# Replacements in a nanobody against a VOC domain-containing protein

The target is a VOC domain-containing protein.

Target sequence: MKNRVTGIGGLFFKSDDPKAAKEWYKKHLGFNTDDYGSTFWWQNKEGNDCSTQWSPFTKDTSYFEPSKKDFMFNYRVENLVELLAELEKEGVTIVGEMQEFEYGKFGWILDNEGNKIELWEPIDAAFK

Starting nanobody, numbered sequentially along its chain: EVQLVESGGGLVQAGGSLRLSCVASGIIVSDYTLAWYRQPPGNERDWVATILPWRIAYADSVKGRFTVSRDNAKNTLYLQMNSLEPEDTATYYCWDARSKIWGQGTLVTVSS

Co-folded model of the target and the binder:
Amino acid sequence: MKNRVTGIGGLFFKSDDPKAAKEWYKKHLGFNTDDYGSTFWWQNKEGNDCSTQWSPFTKDTSYFEPSKKDFMFNYRVENLVELLAELEKEGVTIVGEMQEFEYGKFGWILDNEGNKIELWEPIDAAFK
Amino acid sequence: EVQLVESGGGLVQAGGSLRLSCVASGIIVSDYTLAWYRQPPGNERDWVATILPWRIAYADSVKGRFTVSRDNAKNTLYLQMNSLEPEDTATYYCWDARSKIWGQGTLVTVSS
Repeated sequence: MKNRVTGIGGLFFKSDDPKAAKEWYKKHLGFNTDDYGSTFWWQNKEGNDCSTQWSPFTKDTSYFEPSKKDFMFNYRVENLVELLAELEKEGVTIVGEMQEFEYGKFGWILDNEGNKIELWEPIDAAFK
Repeated sequence: EVQLVESGGGLVQAGGSLRLSCVASGIIVSDYTLAWYRQPPGNERDWVATILPWRIAYADSVKGRFTVSRDNAKNTLYLQMNSLEPEDTATYYCWDARSKIWGQGTLVTVSS
């Protein structure tokens, strides 16, 4: 049995003031921040470089829709096309169409509480 | 209806700079994934940069020389191109990942 999720790819949340939030986390927790937030690099057990993004968003962002929650998690996956097909058979709500970019493949689902989840088949090298 | 309109292309000497614009309608540039591509004369389109709501990535050939930015008030994506080389000569396109719509392109010619 393959693991479907291989790691956390992103922690996204709504903020009253994303700039002030980034400054607070930089000052008090030592985050390296840029215009989008902070990227955390780590190695999986095979020694491959992986990244996790931390990003505050403005409260009016539509990126978390249709969820009304103030957060969205991104999970890294090995084979997104296969996973989305299996999730659909299991009755999981798929949000929109899968998208593919130089950063990898992206898909979206809703969990049992209506939280939006971003699923990411990564190409971490594009971040470097 | 999604529309993307590029502008700012022109003739520039090697070592020079240009700033391209992509004005969007039908989408909000801060919430959508957009990309810059370029097509050199007689060649296929090459990826230049992809702009996610949470990250930007650049092709290796342009890192350090090209910078993407957004102006949300004008709903516009920019490509600042510095230290231009003749190999950067191409038609530059803006692309929206969700609608899969391309702009019409703007020609950049870099003379030696």

All structures and binding effects here are computed predictions, presumably sensible estimates but not measurements.

## Ile51Asn

Binder Ile51, in CDR2, only grazes target Tyr36. Is the Ile51Asn mutant expected to keep, gain or lose binding?

Result: It is expected to gain binding, and it becomes the best design so far. Asn51 rests against target Tyr36 and hydrogen bonds to it, which a hydrocarbon side chain cannot do, and this probably helps. Elsewhere, binder Trp47 meets target Tyr103 and binder Arg70 forms a salt bridge with target Asp35, while some packing against target Ser62 and Phe101 is lost.

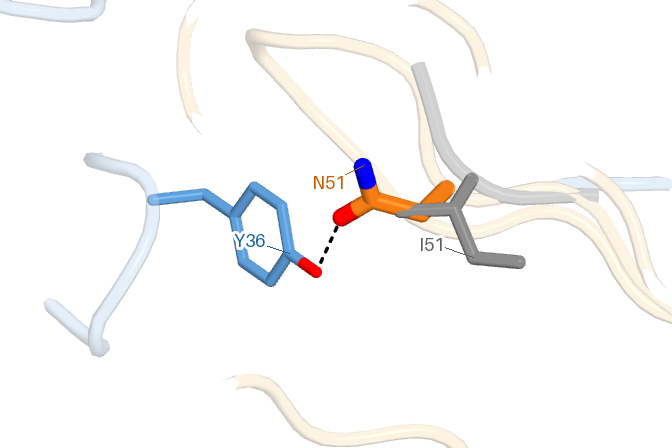
Ile51Asn beside target Tyr36, with the old side chain in gray, the new one in orange and the target in blue. These views use one predicted model apiece and draw its polar contacts as dashes; the text goes by what most predictions agree on, which may be fewer bonds.

## Arg55Tyr

Binder Arg55, in CDR2, hydrogen bonds to target Thr39 and lies against target Phe127. Would Arg55Tyr make a stronger or a weaker candidate?

Result: Weaker, the prediction suggests. Tyr55 stays against target Phe127 and bonds to its backbone, but gives up the bond to Thr39. A rigid ring may fit here less well than a long, flexible side chain.

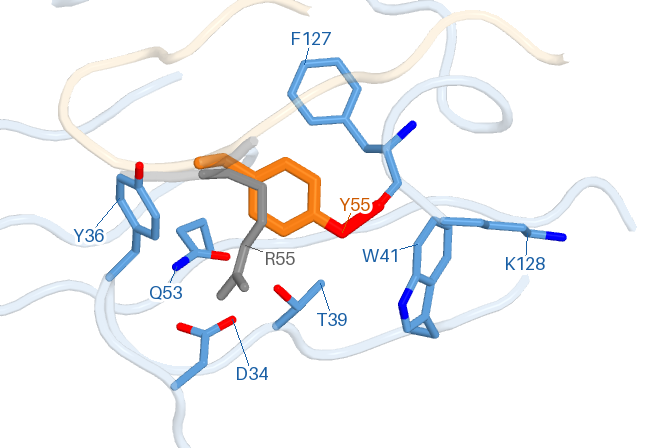
Arg55Tyr with target residues including Thr39, Trp41 and Phe127.

## Thr50Asp

Binder Thr50, in CDR2, touches target Tyr103. What does Thr50Asp do to the modelled strength of the complex?

Result: Nothing notable, so threonine stays. Asp50 adds a hydrogen bond to target Tyr103 and binder Thr33 regains target Phe101, but binder Arg70 loses its salt bridge. The cost of partly burying a charge may offset the gains.

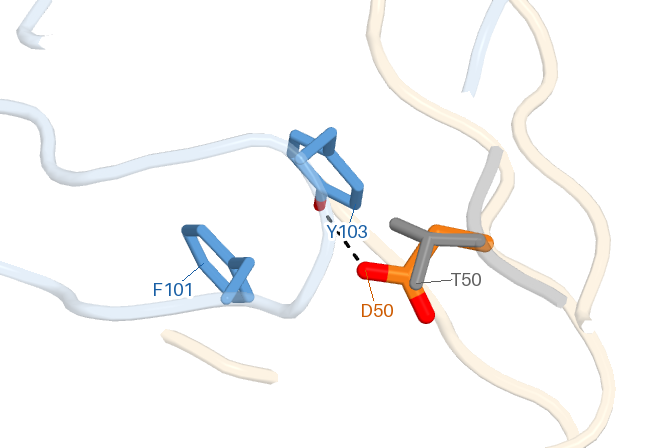
Thr50Asp with target Phe101 and Tyr103.

## Pro53Ala + Arg55Lys

Binder Pro53, in CDR2, sits against target Phe57 and Tyr63, while binder Arg55 engages target Thr39 and Phe127. Does Pro53Ala + Arg55Lys raise, lower or preserve predicted binding?

Result: It lowers it. Both new residues keep the same partners, so the contacts do not explain the decline. Proline's rigidity or arginine's broader charged tip could matter, but the two cannot be separated here.

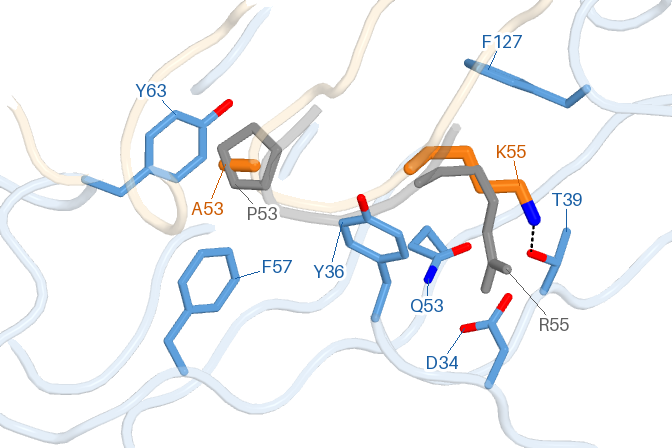
Pro53Ala + Arg55Lys with target residues including Thr39, Phe57, Tyr63 and Phe127.

## Pro53Val + Arg55Leu

Again, binder Pro53 starts beside target Phe57 and Tyr63, and binder Arg55 beside target Thr39 and Phe127. Should Pro53Val + Arg55Leu be expected to keep, gain or lose binding?

Result: It is expected to lose binding. The aromatic contacts survive and binder Leu52 reaches target Phe106, but Leu55 cannot hydrogen bond to target Thr39, and binder Arg70 loses its salt bridge. These polar losses may contribute, though neither replacement can be blamed alone.

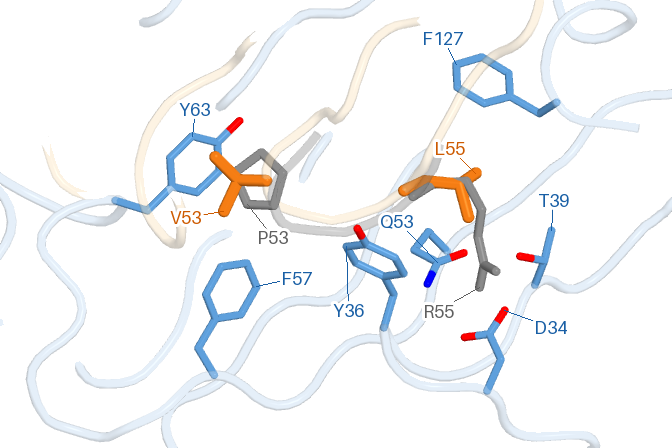
Pro53Val + Arg55Leu among target residues including Thr39, Phe57, Tyr63 and Phe127.

## Arg55Leu + Lys100Tyr

Binder Arg55 contacts target Thr39 and Phe127, whereas binder Lys100, in CDR3, hardly reaches target Glu97. Would Arg55Leu + Lys100Tyr be a stronger or a weaker candidate?

Result: Neither; it is predicted to be about equivalent and is not kept. Leu55 retains target Phe127 without the Thr39 bond, and Tyr100 only brushes target Glu97 and Gln99. A new bond from the backbone of binder Ala97 to target Gln99 may compensate, or leucine may simply cost little.

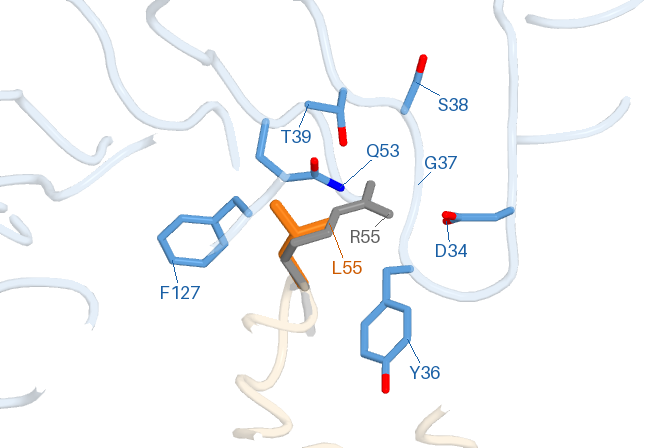
Arg55Leu with target residues including Tyr36, Thr39 and Phe127.

## Thr50Ser

Binder Thr50 leans on target Tyr103 without hydrogen bonding to it. What does Thr50Ser do to the computed strength of the complex?

Result: It strengthens it, and Ser50 joins Asn51 in the best design so far. Serine keeps the contact and hydrogen bonds to target Tyr103, although binder Arg70 loses its salt bridge. Aspartate makes that bond too without benefit, so serine's advantage may lie in being small and uncharged.

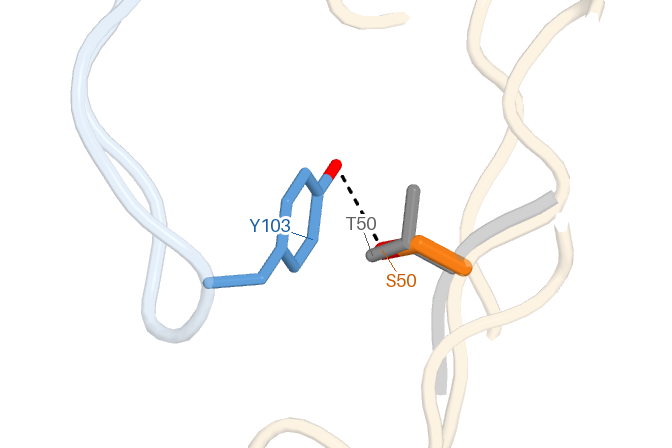
Thr50Ser beside target Tyr103.

## Asp31Arg + Arg98Ser

Binder Asp31, in CDR1, hydrogen bonds to target Thr61 and Ser62, including the Ser62 backbone. Binder Arg98, in CDR3, skims target Gln99. Does Asp31Arg + Arg98Ser raise, lower or preserve predicted binding?

Result: It lowers it sharply. Arg31 trades those hydrogen bonds for a salt bridge with target Asp60, Ser98 has no lasting target contact, and binder Ser50 loses its bond to target Tyr103. Losing the aspartate's network is a plausible cause, but Arg98Ser may share responsibility.

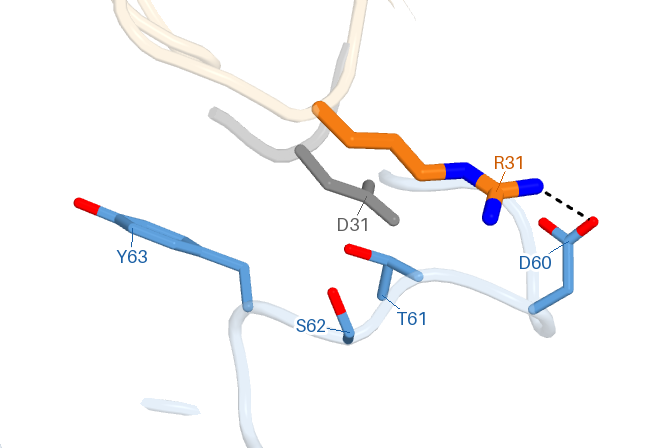
Asp31Arg with target Asp60, Thr61, Ser62 and Tyr63.

## Thr33Phe + Ile56Lys

Binder Thr33, in CDR1, touches target Phe101, and binder Ile56, in CDR2, touches target Tyr36. Is Thr33Phe + Ile56Lys expected to keep, gain or lose binding?

Result: It is expected to gain binding, and both replacements are carried forward. Phe33 nestles among target Tyr63, Phe101, Tyr103, Phe106 and Trp108, while Lys56 stays against target Tyr36. Binder Trp54 gains target Phe57, and binder Arg55 bonds to the backbone of target Phe127. Target Tyr103 loses its bond to binder Ser50 and its contacts with binder Trp47 and Ala57.

Filling an aromatic hollow that threonine is too small to occupy is the likeliest explanation, although Thr33Phe is not tested alone.

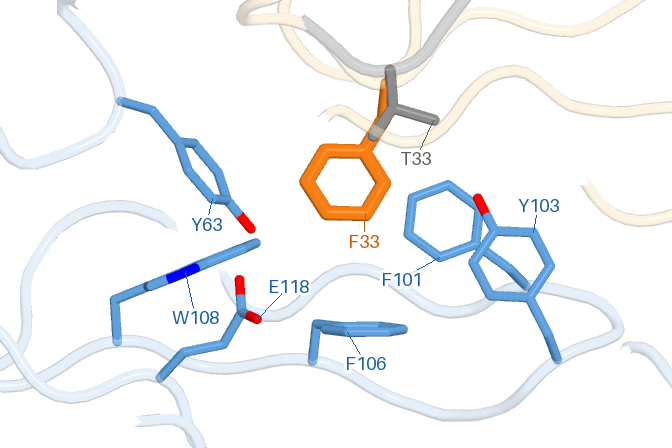
Thr33Phe with target residues including Tyr63, Phe101, Tyr103, Phe106 and Trp108.

## Lys56Arg

Binder Lys56 lies along target Tyr36. Would Lys56Arg make a stronger or a weaker candidate?

Result: Neither, according to the prediction, so lysine stays. Arg56 keeps that contact and adds a salt bridge with target Asp34. Competition from water may leave this ion pair worth little.

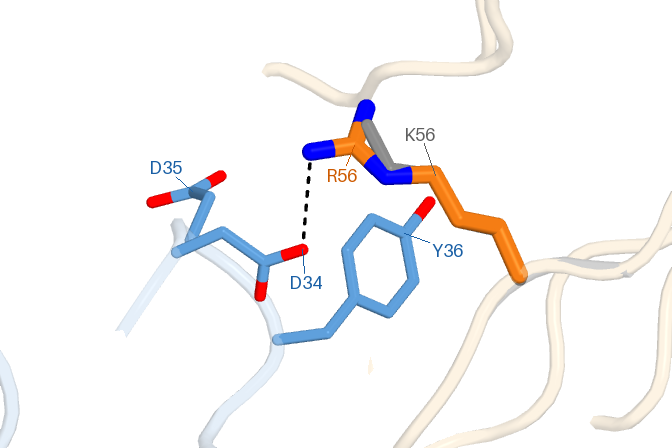
Lys56Arg with target Asp34, Asp35 and Tyr36.

## Leu52Phe + Arg55Lys

Binder Leu52, in CDR2, contacts target Tyr103 and Phe127. Binder Arg55 bonds to target Thr39 and the Phe127 backbone. What does Leu52Phe + Arg55Lys do to the modelled strength of the complex?

Result: It weakens it. Phe52 keeps leucine's partners, and Lys55 still touches target Thr39 and Phe127 but lacks the backbone bond. Binder Trp54 loses target Phe57 and Phe127, gaining target Trp120 and a backbone bond to target Gln53. Either replacement might unsettle the loop's fit.

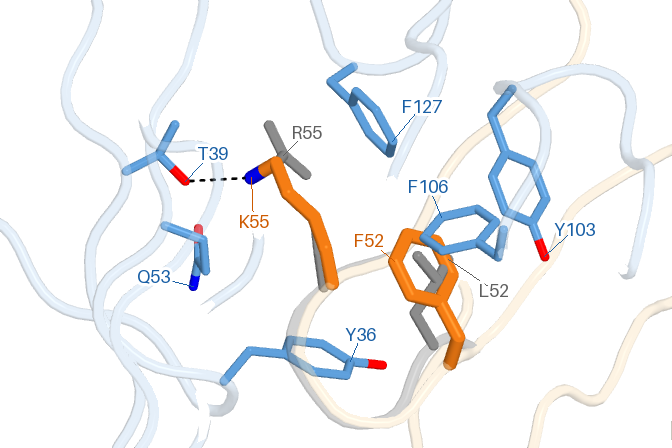
Leu52Phe + Arg55Lys with target residues including Thr39, Tyr103, Phe106 and Phe127.

## Tyr32Asn

Binder Tyr32, in CDR1, makes only glancing contact with target Ser62. Does Tyr32Asn raise, lower or preserve predicted binding?

Result: It preserves it, and tyrosine stays. Asn32 has no consistent target contact, suggesting that the ring adds little to the interface.

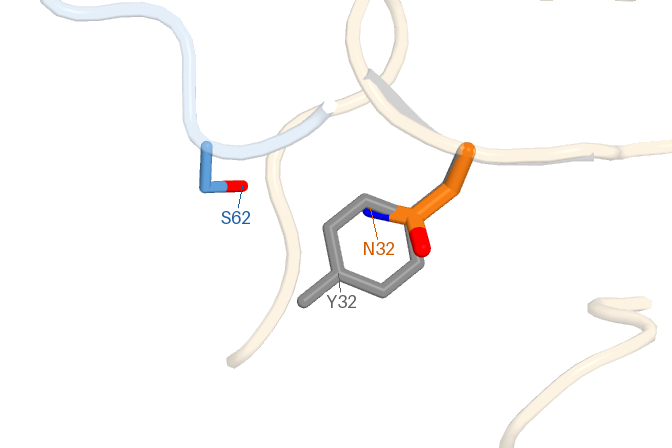
Tyr32Asn near target Ser62.

## Asn51Arg

Binder Asn51 touches and hydrogen bonds to target Tyr36. Should Asn51Arg be expected to keep, gain or lose binding?

Result: It is expected to lose binding. Arg51 still touches target Tyr36 but makes no hydrogen bond. Binder Trp54 shifts its contacts from target Phe57 toward Gln53 and Trp120, and binder Arg55 bonds to target Ser51 instead of the Phe127 backbone. Both isoleucine and arginine lack the Tyr36 bond, which supports a role for the compact amide.

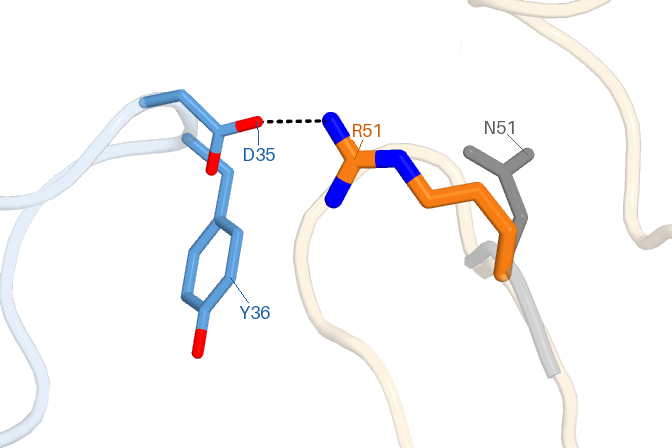
Asn51Arg with target Asp35 and Tyr36.

## Ser50Trp + Lys56Tyr

Binder Ser50 rests against target Tyr103, and binder Lys56 against target Tyr36. Would Ser50Trp + Lys56Tyr be a stronger or a weaker candidate?

Result: Weaker, as modelled. Both contacts persist, and Trp50 also reaches target Phe101 and hydrogen bonds to target Glu102. However, binder Trp95 loses target Phe101, and binder Lys63 loses its bond to the backbone of target Ala125. The added bulk may displace useful contacts.

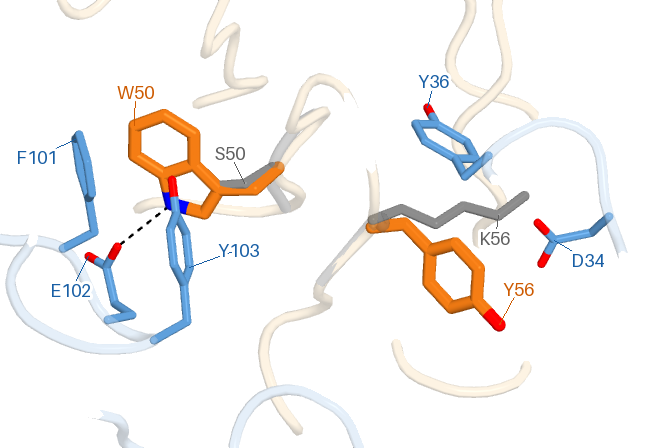
Ser50Trp + Lys56Tyr with target Asp34, Tyr36, Phe101, Glu102 and Tyr103.

## Leu52Ile

Binder Leu52 meets the rings of target Tyr103 and Phe127. What does Leu52Ile do to the predicted strength of the complex?

Result: Nothing notable, and leucine stays. Ile52 meets the same rings, so a similarly sized aliphatic side chain seems to serve equally well.

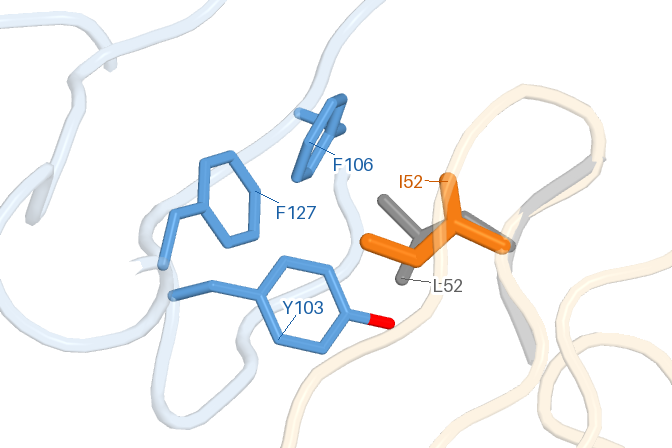
Leu52Ile with target Tyr103, Phe106 and Phe127.

## Ser30Asp

Binder Ser30, in CDR1, scarcely contacts target Phe57. Does Ser30Asp raise, lower or preserve computed binding?

Result: It preserves it and is not adopted. Asp30 remains just as peripheral, apparently finding no partner for its charge.

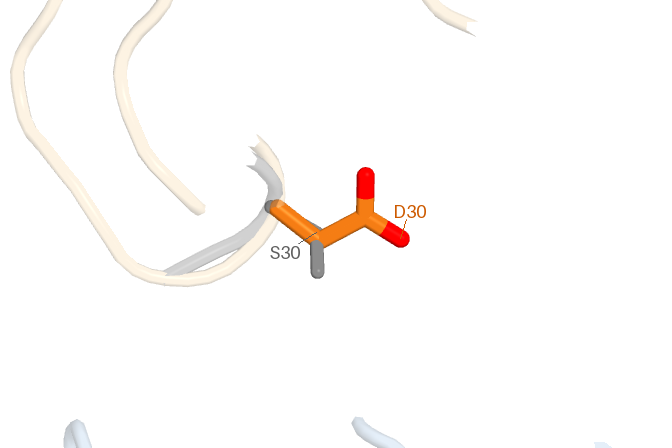
Ser30Asp, with no target residue near enough to be shown.

## Tyr58Phe

Binder Tyr58, in CDR2, just brushes target Ala126. Is Tyr58Phe expected to keep, gain or lose binding?

Result: It is expected to keep it, and tyrosine stays. Phe58 makes the same faint contact, so the hydroxyl appears dispensable.

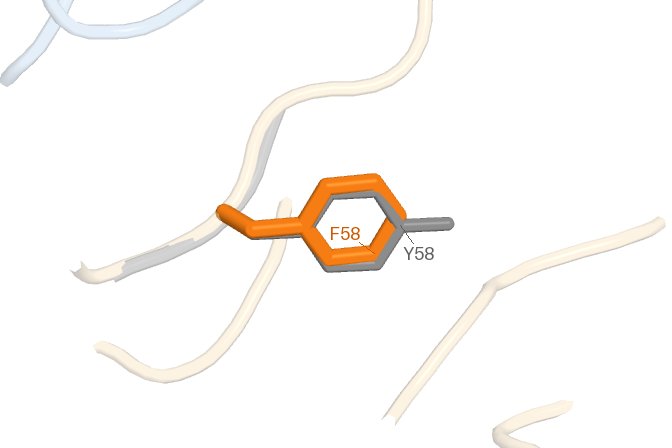
Tyr58Phe, with no target residue within drawing range.

## Asp31Gln + Ser50Trp

Binder Asp31 hydrogen bonds to target Thr61 and Ser62, and binder Ser50 touches target Tyr103. Would Asp31Gln + Ser50Trp be a stronger or a weaker candidate?

Result: Much weaker, the prediction suggests. Gln31 keeps the hydrogen bonds, Trp50 adds target Phe101 and Glu102, and binder Arg70 regains its salt bridge with target Asp35, so the contacts do not account for the drop. Both mutants containing Trp50 fare poorly, as do both lacking Asp31. Crowding and the loss of a short acidic side chain are therefore both possible causes.

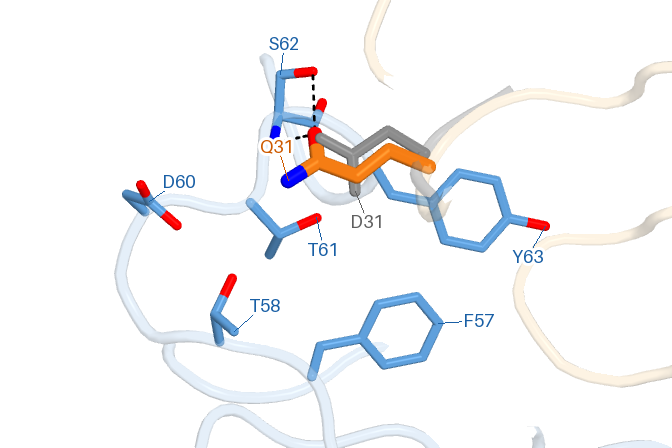
Asp31Gln with target residues including Asp60, Thr61, Ser62 and Tyr63.

## Leu52Lys

Binder Leu52 presents a nonpolar surface to target Tyr103 and Phe127. What does Leu52Lys do to the modelled strength of the complex?

Result: It weakens it greatly. Lys52 keeps target Tyr103 but exchanges Phe127 for Phe106. Binder Phe33 loses target Tyr103, binder Ala57 moves from target Phe127 to Tyr103, and binder Lys63 loses its bond to target Ala125. An unpaired charge among aromatic rings is probably costly and disturbs its neighbors.

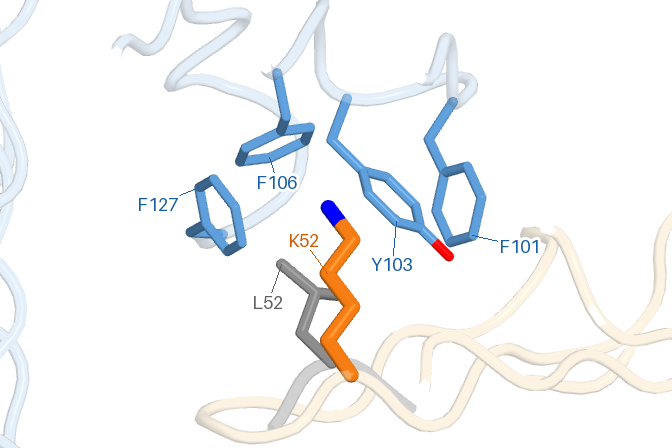
Leu52Lys with target Phe101, Tyr103, Phe106 and Phe127.

## The final design

The overall best design carries Thr33Phe + Thr50Ser + Ile51Asn + Ile56Lys. It is predicted to bind far better than the starting nanobody, and its interface is modelled with confidence.

Final sequence: EVQLVESGGGLVQAGGSLRLSCVASGIIVSDYFLAWYRQPPGNERDWVASNLPWRKAYADSVKGRFTVSRDNAKNTLYLQMNSLEPEDTATYYCWDARSKIWGQGTLVTVSS

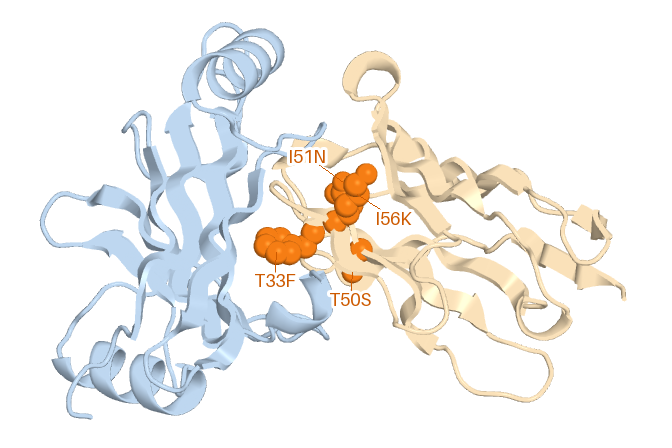
The final complex, with the target in pale blue, the binder in pale orange and the side chains that differ from the start as orange spheres.

## What this target wants from a binder

The predictions favor a nonpolar core against the target's aromatic residues. Binder Phe33 sits among target Tyr63, Phe101, Tyr103, Phe106 and Trp108, and leucine or isoleucine suits binder position 52. Binder Trp54, never replaced, contacts target Phe12, Gln53, Phe57, Tyr63, Phe106 and Phe127 and hydrogen bonds to target Tyr63 and Glu118. In CDR3, binder Trp95 and Ala97 cover target Phe101.

Around this core, the favored binder residues are Asn51 for bonding to target Tyr36, a small neutral Ser50 beside target Tyr103, and lysine or arginine at position 56 along target Tyr36. The predictions also favor retaining binder Asp31 at target Thr61 and Ser62, binder Pro53 at target Phe57 and Tyr63, and binder Arg55 at target Thr39 and Phe127, though that evidence comes mostly from paired replacements.

On the binder, they disfavor lysine at 52 most clearly, along with arginine at 51, tyrosine at 55 and possibly tryptophan at 50. The replacements at peripheral positions 30, 32 and 58 make little difference, and an extra hydrogen bond or salt bridge does not by itself ensure better predicted binding.